Minibinder design against YvqF

The target is the cell wall-active antibiotic response 4TMS protein YvqF from Streptosporangiaceae, possibly a single domain of it.

Target sequence: MVKLQSIGGGLKRSGDWNVPRRLHIESAYGRVRLDLSRAVIRHTQVDIALYLAYGHATIIVPAGASANTDGVQSAWGRVSCKAPGRRRPGELHVQVTGELPYGRLLIRPART

Starting binder sequence: DGFREFVRLFAKVLDALFNGDKKEAKKNARKVAKLLSKELKEEELEEFFDEIEEAAKAKSKKDIVKKVKKAFYDIYEKYEERLEENN

In silico complex, binder last:
Amino acid sequence: MVKLQSIGGGLKRSGDWNVPRRLHIESAYGRVRLDLSRAVIRHTQVDIALYLAYGHATIIVPAGASANTDGVQSAWGRVSCKAPGRRRPGELHVQVTGELPYGRLLIRPART
Amino acid sequence: DGFREFVRLFAKVLDALFNGDKKEAKKNARKVAKLLSKELKEEELEEFFDEIEEAAKAKSKKDIVKKVKKAFYDIYEKYEERLEENN
């Protein structure tokens, strides 16, 4: 499990970074960008726990990946998931949970 | 550690001030102070409360957010400095 924390300075991961099975992200008001499209992922499922009080998070998943956001609590925030919800055999599934009281989350597939 | 609670308290202070509830904002600001107080001087905690009071005077949600961001950033930066001094 890897934990990333920032008050508001931003959290960005892109390129060939190693993605853990479980990732916890906690930010008060920063921008969060996780680009998984070129990342090293040795798991068929990645769990992302996101706690974003205010601000925006974008998670870019590889083409063919699926994502689920049913476990995200969003009081006055917004959650948009543009990746397929159903898990496909052999493909990456990204499970997102957490709390976004004023935060916004976009999950989208990588552009081909 | 208590960083997740710090993040939750940021949202609670914003919510209280968006609703004009100064008492609730101060209540949650005191929880921030308690969360961090082992490492901070009373003067530093009082500066935090003063910044929250200034945020309560703001006339727009945008200005409230700006001032609460500054207050939370300032107190946490001081807290981190003290942690590094003790290591």

All structures and binding outcomes here are computed predictions, and none has been measured.

Variant 1. According to the structural model, Val7→Ser, Leu14→Phe and Tyr76→Asn together sharply decrease binding. In the starting design, Val7 and Leu14 on helix 1 rest against the target's Ser27/Ala28 and Tyr54 respectively, and Tyr76 on helix 4 meets target Ile7. The variant has no reliable placement. Reduced nonpolar surface or crowding by Phe could contribute, but the effects cannot be separated.

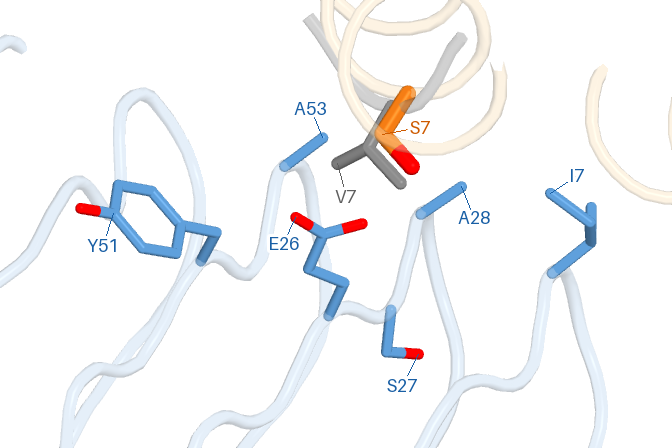
Val7→Ser near target Ser27 and Ala28, with the old side chain in gray, the new one in orange and target residues in blue. The close-ups each come from a single predicted structure, whose polar contacts are dashed; the description keeps to bonds found in a majority of the models.

Variant 2. With Phe3→Gly, the binder likely ranks far below the working design, still the starting sequence. Phe3, early in helix 1, covers target Gln5, Ser6, Ile7 and Glu26. Glycine removes the ring and tends to loosen helices, either of which could explain why the variant finds no dependable pose.

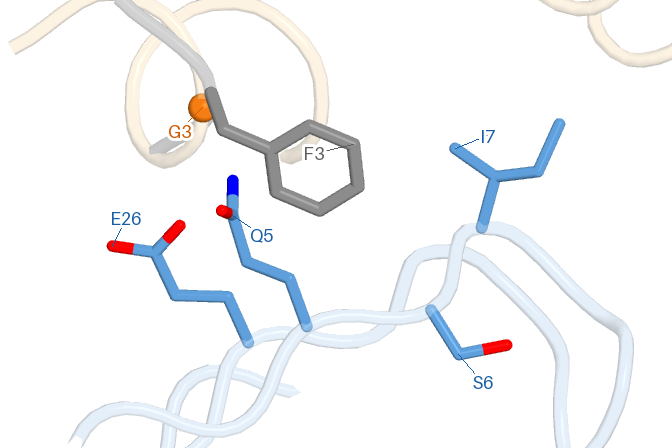
Phe3→Gly beside target Gln5, Ser6, Ile7 and Glu26.

Variant 3. In silico, affinity declines steeply with Phe3→Tyr, Phe10→Leu and Val65→Ile. These add a hydroxyl at position 3, remove the helix 1 ring lying on target Ala28, Tyr29 and Ala53, and enlarge the helix 4 side chain touching target Tyr54. Each is chemically conservative, yet together they leave the binding mode unresolved, hinting at a close fit somewhere among them.

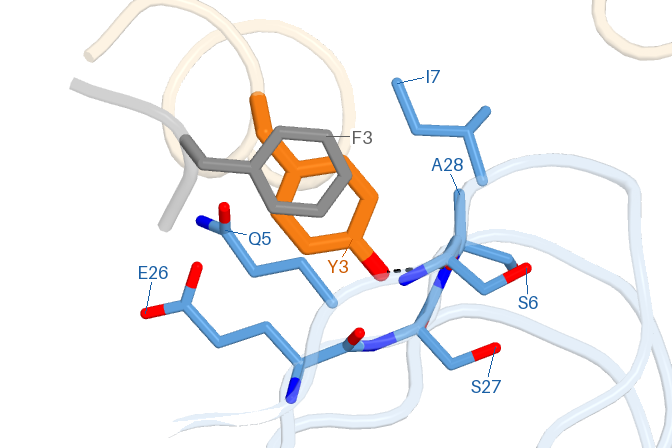
Phe3→Tyr with target Gln5, Ser6, Ile7 and Glu26.

Variant 4. The Ala11→Phe complex is predicted to hold far less tightly than the working design's. Ala11 on helix 1 sits against the target's loop residues Ala53 and Pro101. No convincing complex forms with Phe, probably because a space suited to a methyl group cannot take a ring.

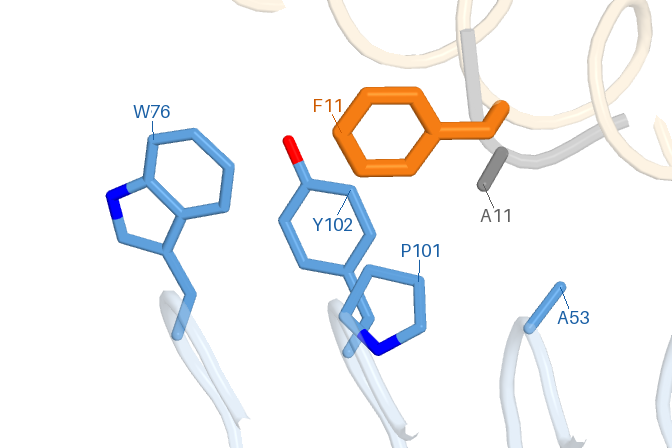
Ala11→Phe among target Ala53, Trp76, Pro101 and Tyr102.

Variant 5. The structural model has Lys69→Ile greatly decreasing binding. Lys69 on helix 4 leans on target Tyr29, and lysine's flexible carbon chain is well suited to lying along an aromatic ring. The Ile variant cannot be placed with certainty. A shorter, branched side chain may not reproduce that fit despite being more hydrophobic.

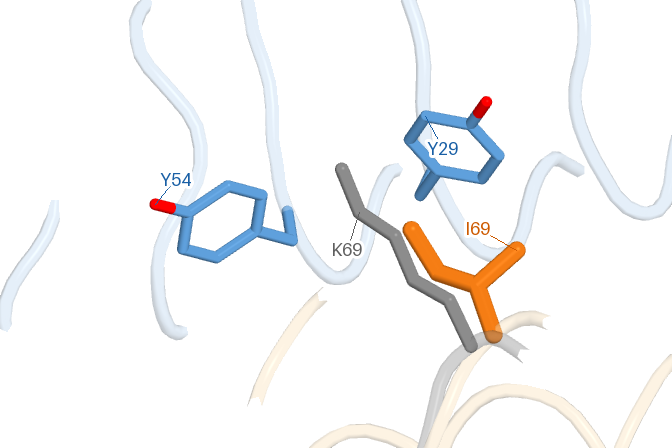
Lys69→Ile next to target Tyr29 and Tyr54.

Variant 6. With Phe3→Trp, Lys69→Phe and Tyr76→Thr, the binder is expected to rank well below the working design. Bulkier groups replace those facing the target's Gln5–Ile7 stretch and Tyr29, while Tyr76 gives up the ring that reaches target Ile7. The resulting pose is too uncertain to show which change matters.

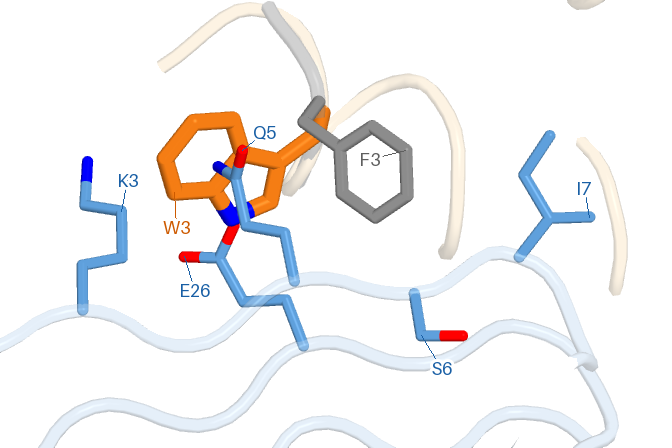
Phe3→Trp near target Gln5, Ser6, Ile7 and Glu26, with the variant overlaid on the earlier design's pose.

Variant 7. Computed affinity drops heavily with Phe10→Trp, Val65→Gln and Tyr73→Thr, and no settled pose emerges. Trp may overfill the site at target Ala28, Tyr29 and Ala53, and Gln brings a polar group to target Tyr54. Tyr73 on helix 4 only grazes target Ile7 and Tyr29, though its role remains untested on its own.

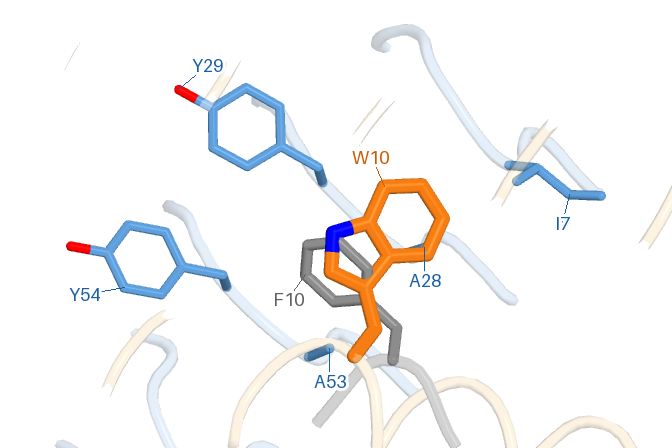
Phe10→Trp with target Ala28, Tyr29 and Ala53.

Variant 8. The Glu84→Ala complex is modelled as tighter than the working design's. Position 84, near the end of helix 4, has no lasting contact with the target as either residue. Elsewhere on that helix, Lys69 now reaches target Tyr54 as well as Tyr29. Alanine favors helices and may subtly adjust this one, but the link is unclear. This variant becomes the working design.

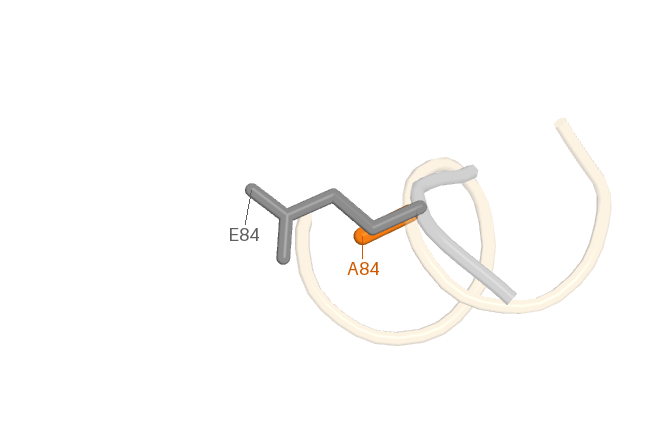
Glu84→Ala, with no target residue close enough to be drawn.

Variant 9. According to the model, Phe6→Trp strongly decreases binding. Phe6 on helix 1 joins Phe3 and Tyr76 around target Ile7. With Trp there is no trustworthy pose, suggesting that the larger indole disrupts this hydrophobic cluster or the binder's own packing.

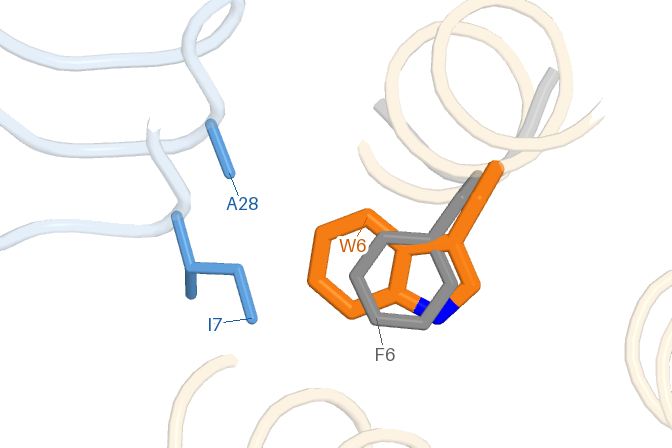
Phe6→Trp beside target Ile7 and Ala28.

Variant 10. With Val65→Tyr, the binder likely falls far behind the working design. The compact valine tucks against target Tyr54, whereas the Tyr variant has no well-defined position on the target. Crowding is a plausible cause, consistent with the earlier combinations containing the larger Ile or Gln.

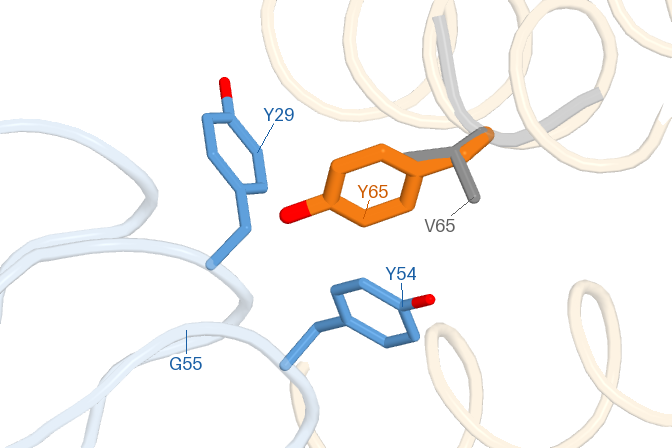
Val65→Tyr near target Tyr29, Tyr54 and Gly55.

Variant 11. In silico, Arg4→Leu, Val7→Asn and Lys69→Met together bring a large decline in affinity. In the working design, Arg4 on helix 1 forms a salt bridge with target Glu26 and hydrogen bonds to target His24 and Tyr51. Leu can make neither kind of bond, Asn puts an amide against target Ser27 and Ala28, and Met removes the charge beside target Tyr29 and Tyr54. With no reliable pose, the loss cannot be assigned to one substitution.

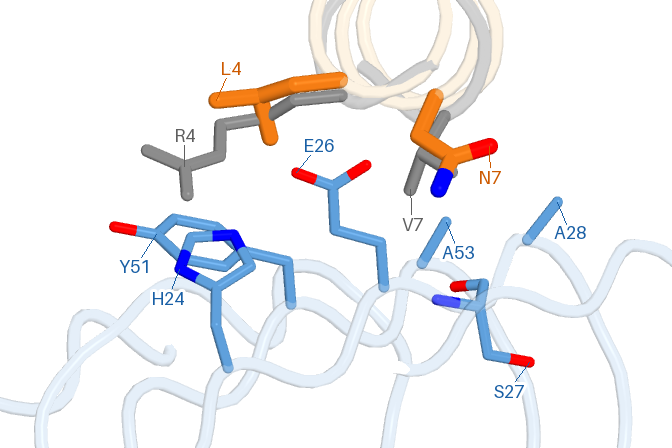
Val7→Asn and Arg4→Leu with target His24, Glu26, Ser27, Ala28 and Tyr51.

Variant 12. The complex carrying Asp1→Ser, Asn19→Ala and Leu45→Lys is predicted to bind more tightly than the working design's. Asp1, in the N-terminal loop, pairs with target Lys3 but also lies near the like-charged target Glu26. Ser gives up the salt bridge and hydrogen-bonds to Glu26 instead. Positions 19 (helix 1) and 45 (helix 3) make no consistent target contact before or after, while Leu14 gains one with target Tyr102. Relief of repulsion may help, though it is not isolated. All three substitutions join the working design.

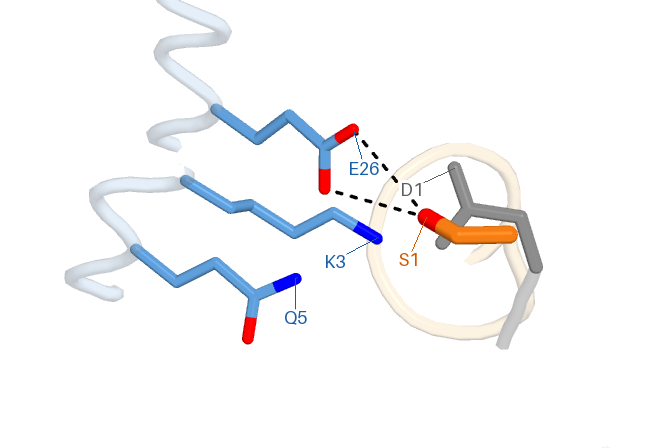
Asp1→Ser near target Lys3, Gln5 and Glu26.

Variant 13. The structural model indicates that Leu14→Gln severely decreases binding. Leu14 now touches the target's loop tyrosines, Tyr54 and Tyr102, and the Gln variant docks in no dependable way. Because Gln is similar in size but polar, the site probably needs leucine's nonpolar, branched surface.

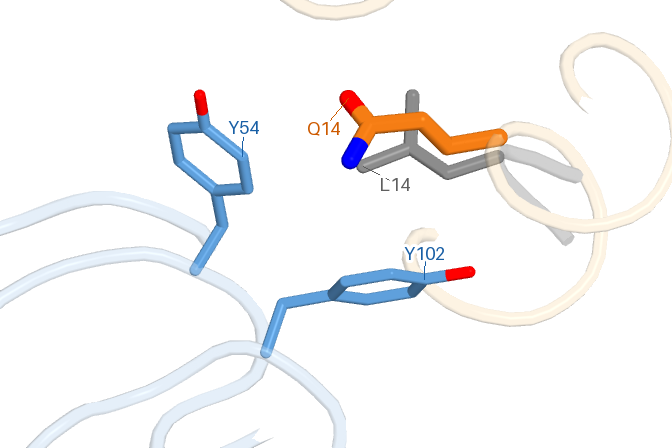
Leu14→Gln with target Tyr54 and Tyr102, the variant superimposed on the earlier design's pose.

Variant 14. With Lys69→Phe, the binder likely ranks far below the working design. The ring keeps target Tyr29 and adds Ile7 and Gly8, but loses Tyr54. Binder Val7, Val65 and Tyr73 gain contacts with target Glu26, Tyr29 and Ile7 respectively, while Leu14 loses target Tyr102. The new packing apparently does not make up for the weakened hold on Tyr54 and Tyr102.

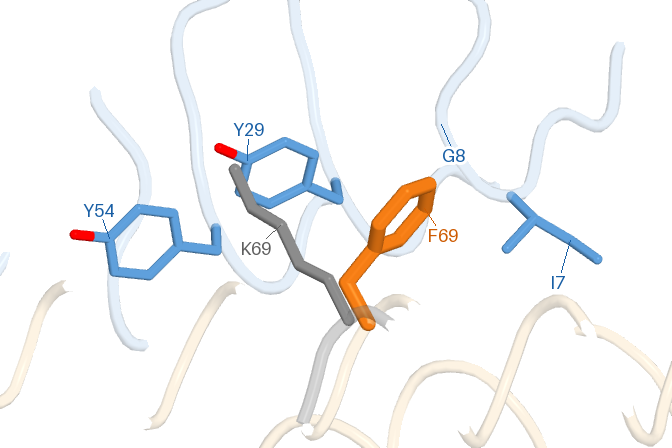
Lys69→Phe among target Ile7, Gly8, Tyr29 and Tyr54.

Variant 15. Modelled affinity falls sharply with Phe3→Tyr, Arg8→Ile and Asp15→Ala. Besides adding a hydroxyl at position 3, these remove the helix 1 groups that make Arg8's salt bridge to target Glu99 and Asp15's hydrogen bond to target Tyr102. The variant has no credible pose. The polar links may matter, but Tyr3 also appears in variant 3 and could be responsible.

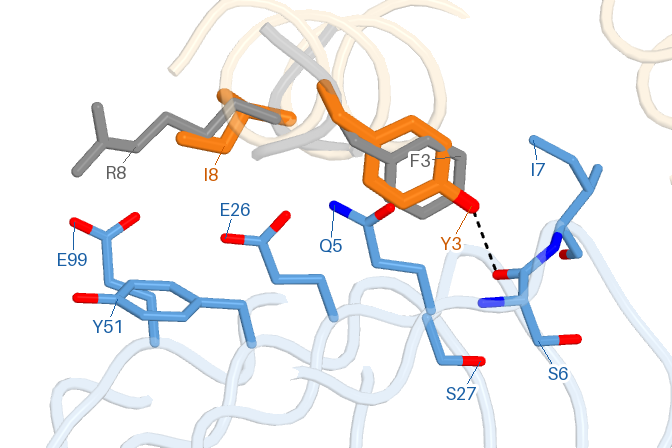
Phe3→Tyr and Arg8→Ile with target Gln5, Ile7, Glu26, Tyr51 and Glu99.

Variant 16. The complex with Leu14→Gln, Val65→Ala and Phe72→Ile is expected to be much looser than the working design's, and its geometry is unresolved. Leu14 and Val65 both support target Tyr54, while Phe72 on helix 4 has no regular target contact. Gln14 alone already causes a large predicted loss, so little can be inferred about the other two.

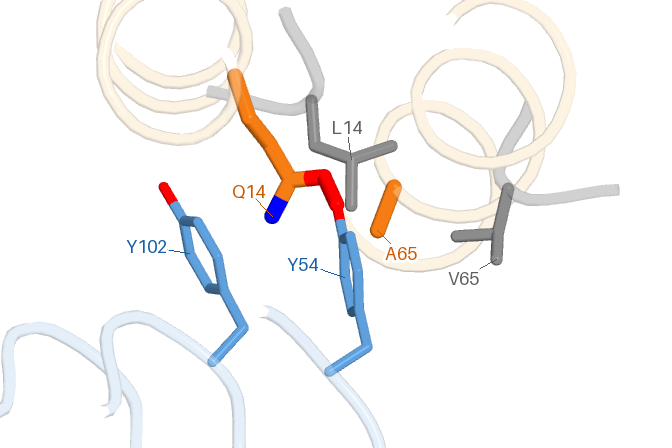
Leu14→Gln and Val65→Ala beside target Tyr54 and Tyr102.

Variant 17. According to the model, Lys69→Arg decreases binding by a wide margin. Arg keeps the positive charge and the contact with target Tyr29 but, like Phe, loses target Tyr54. Charge alone is evidently not enough, and lysine's slender shape may be what lets it lie against both rings.

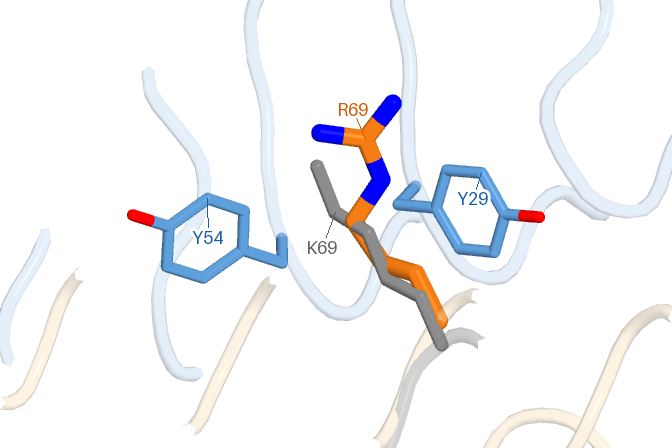
Lys69→Arg next to target Tyr29 and Tyr54.

Variant 18. With Arg4→Leu, the binder likely ranks above the working design. Arg4 here forms a salt bridge with target Glu26 and rests on target Tyr51. Leu packs against both strand residues, and binder Val7 also comes to touch Glu26. Snug packing may be worth more than a salt bridge that must compete with water. The loss in variant 11 therefore probably comes from Asn7, Met69 or the combination. Leu4 is kept.

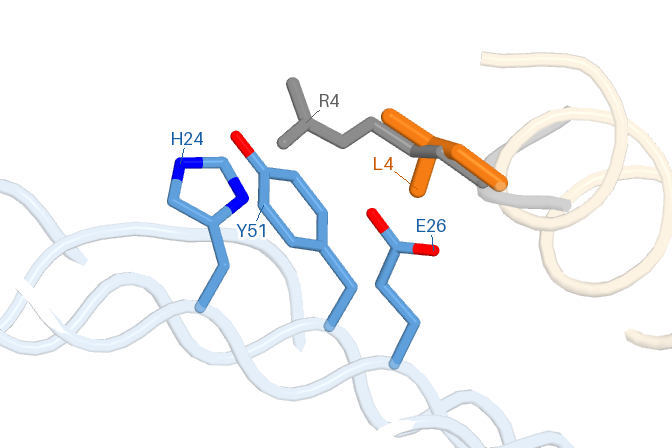
Arg4→Leu with target His24, Glu26 and Tyr51.

Variant 18 is the best design overall, carrying Asp1→Ser, Arg4→Leu, Asn19→Ala, Leu45→Lys and Glu84→Ala. Its interface is predicted with confidence, and it ranks far above the start.

Final binder sequence: SGFLEFVRLFAKVLDALFAGDKKEAKKNARKVAKLLSKELKEEEKEEFFDEIEEAAKAKSKKDIVKKVKKAFYDIYEKYEERLAENN

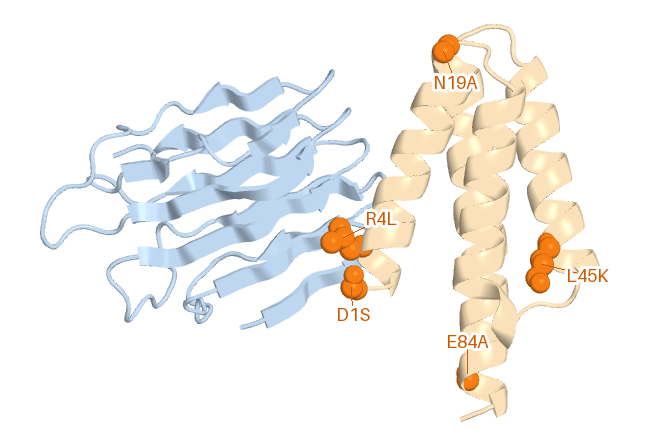
The final complex, with the target in pale blue, the binder in pale orange and side chains that differ from the start as orange spheres.

For this target, the predictions favor a closely fitted, mostly nonpolar helix 1 face. Phe3 and Phe6 cover target Ile7, helped by Tyr76 from helix 4. Leu4 lies on target Glu26 and Tyr51, a small Ala11 meets target Pro101, and Leu14 spans target Tyr54 and Tyr102. On helix 4, they favor compact Val65 at target Tyr54 and slender Lys69 across target Tyr29 and Tyr54.

The preferred design also keeps Val7 and Phe10 around target Ala28, Arg8 paired with target Glu99, and Asp15 and Phe18 at target Tyr102. None of these is tested alone, nor is Tyr76 or the neutral Ser1 near target Glu26.

The predictions disfavor removing the ring at position 3, adding aromatic bulk at 6, 11 or 65, making 14 polar, and replacing Lys69. The modelled gains come instead with changes at the start of the chain and away from the interface, leaving the central packing in place.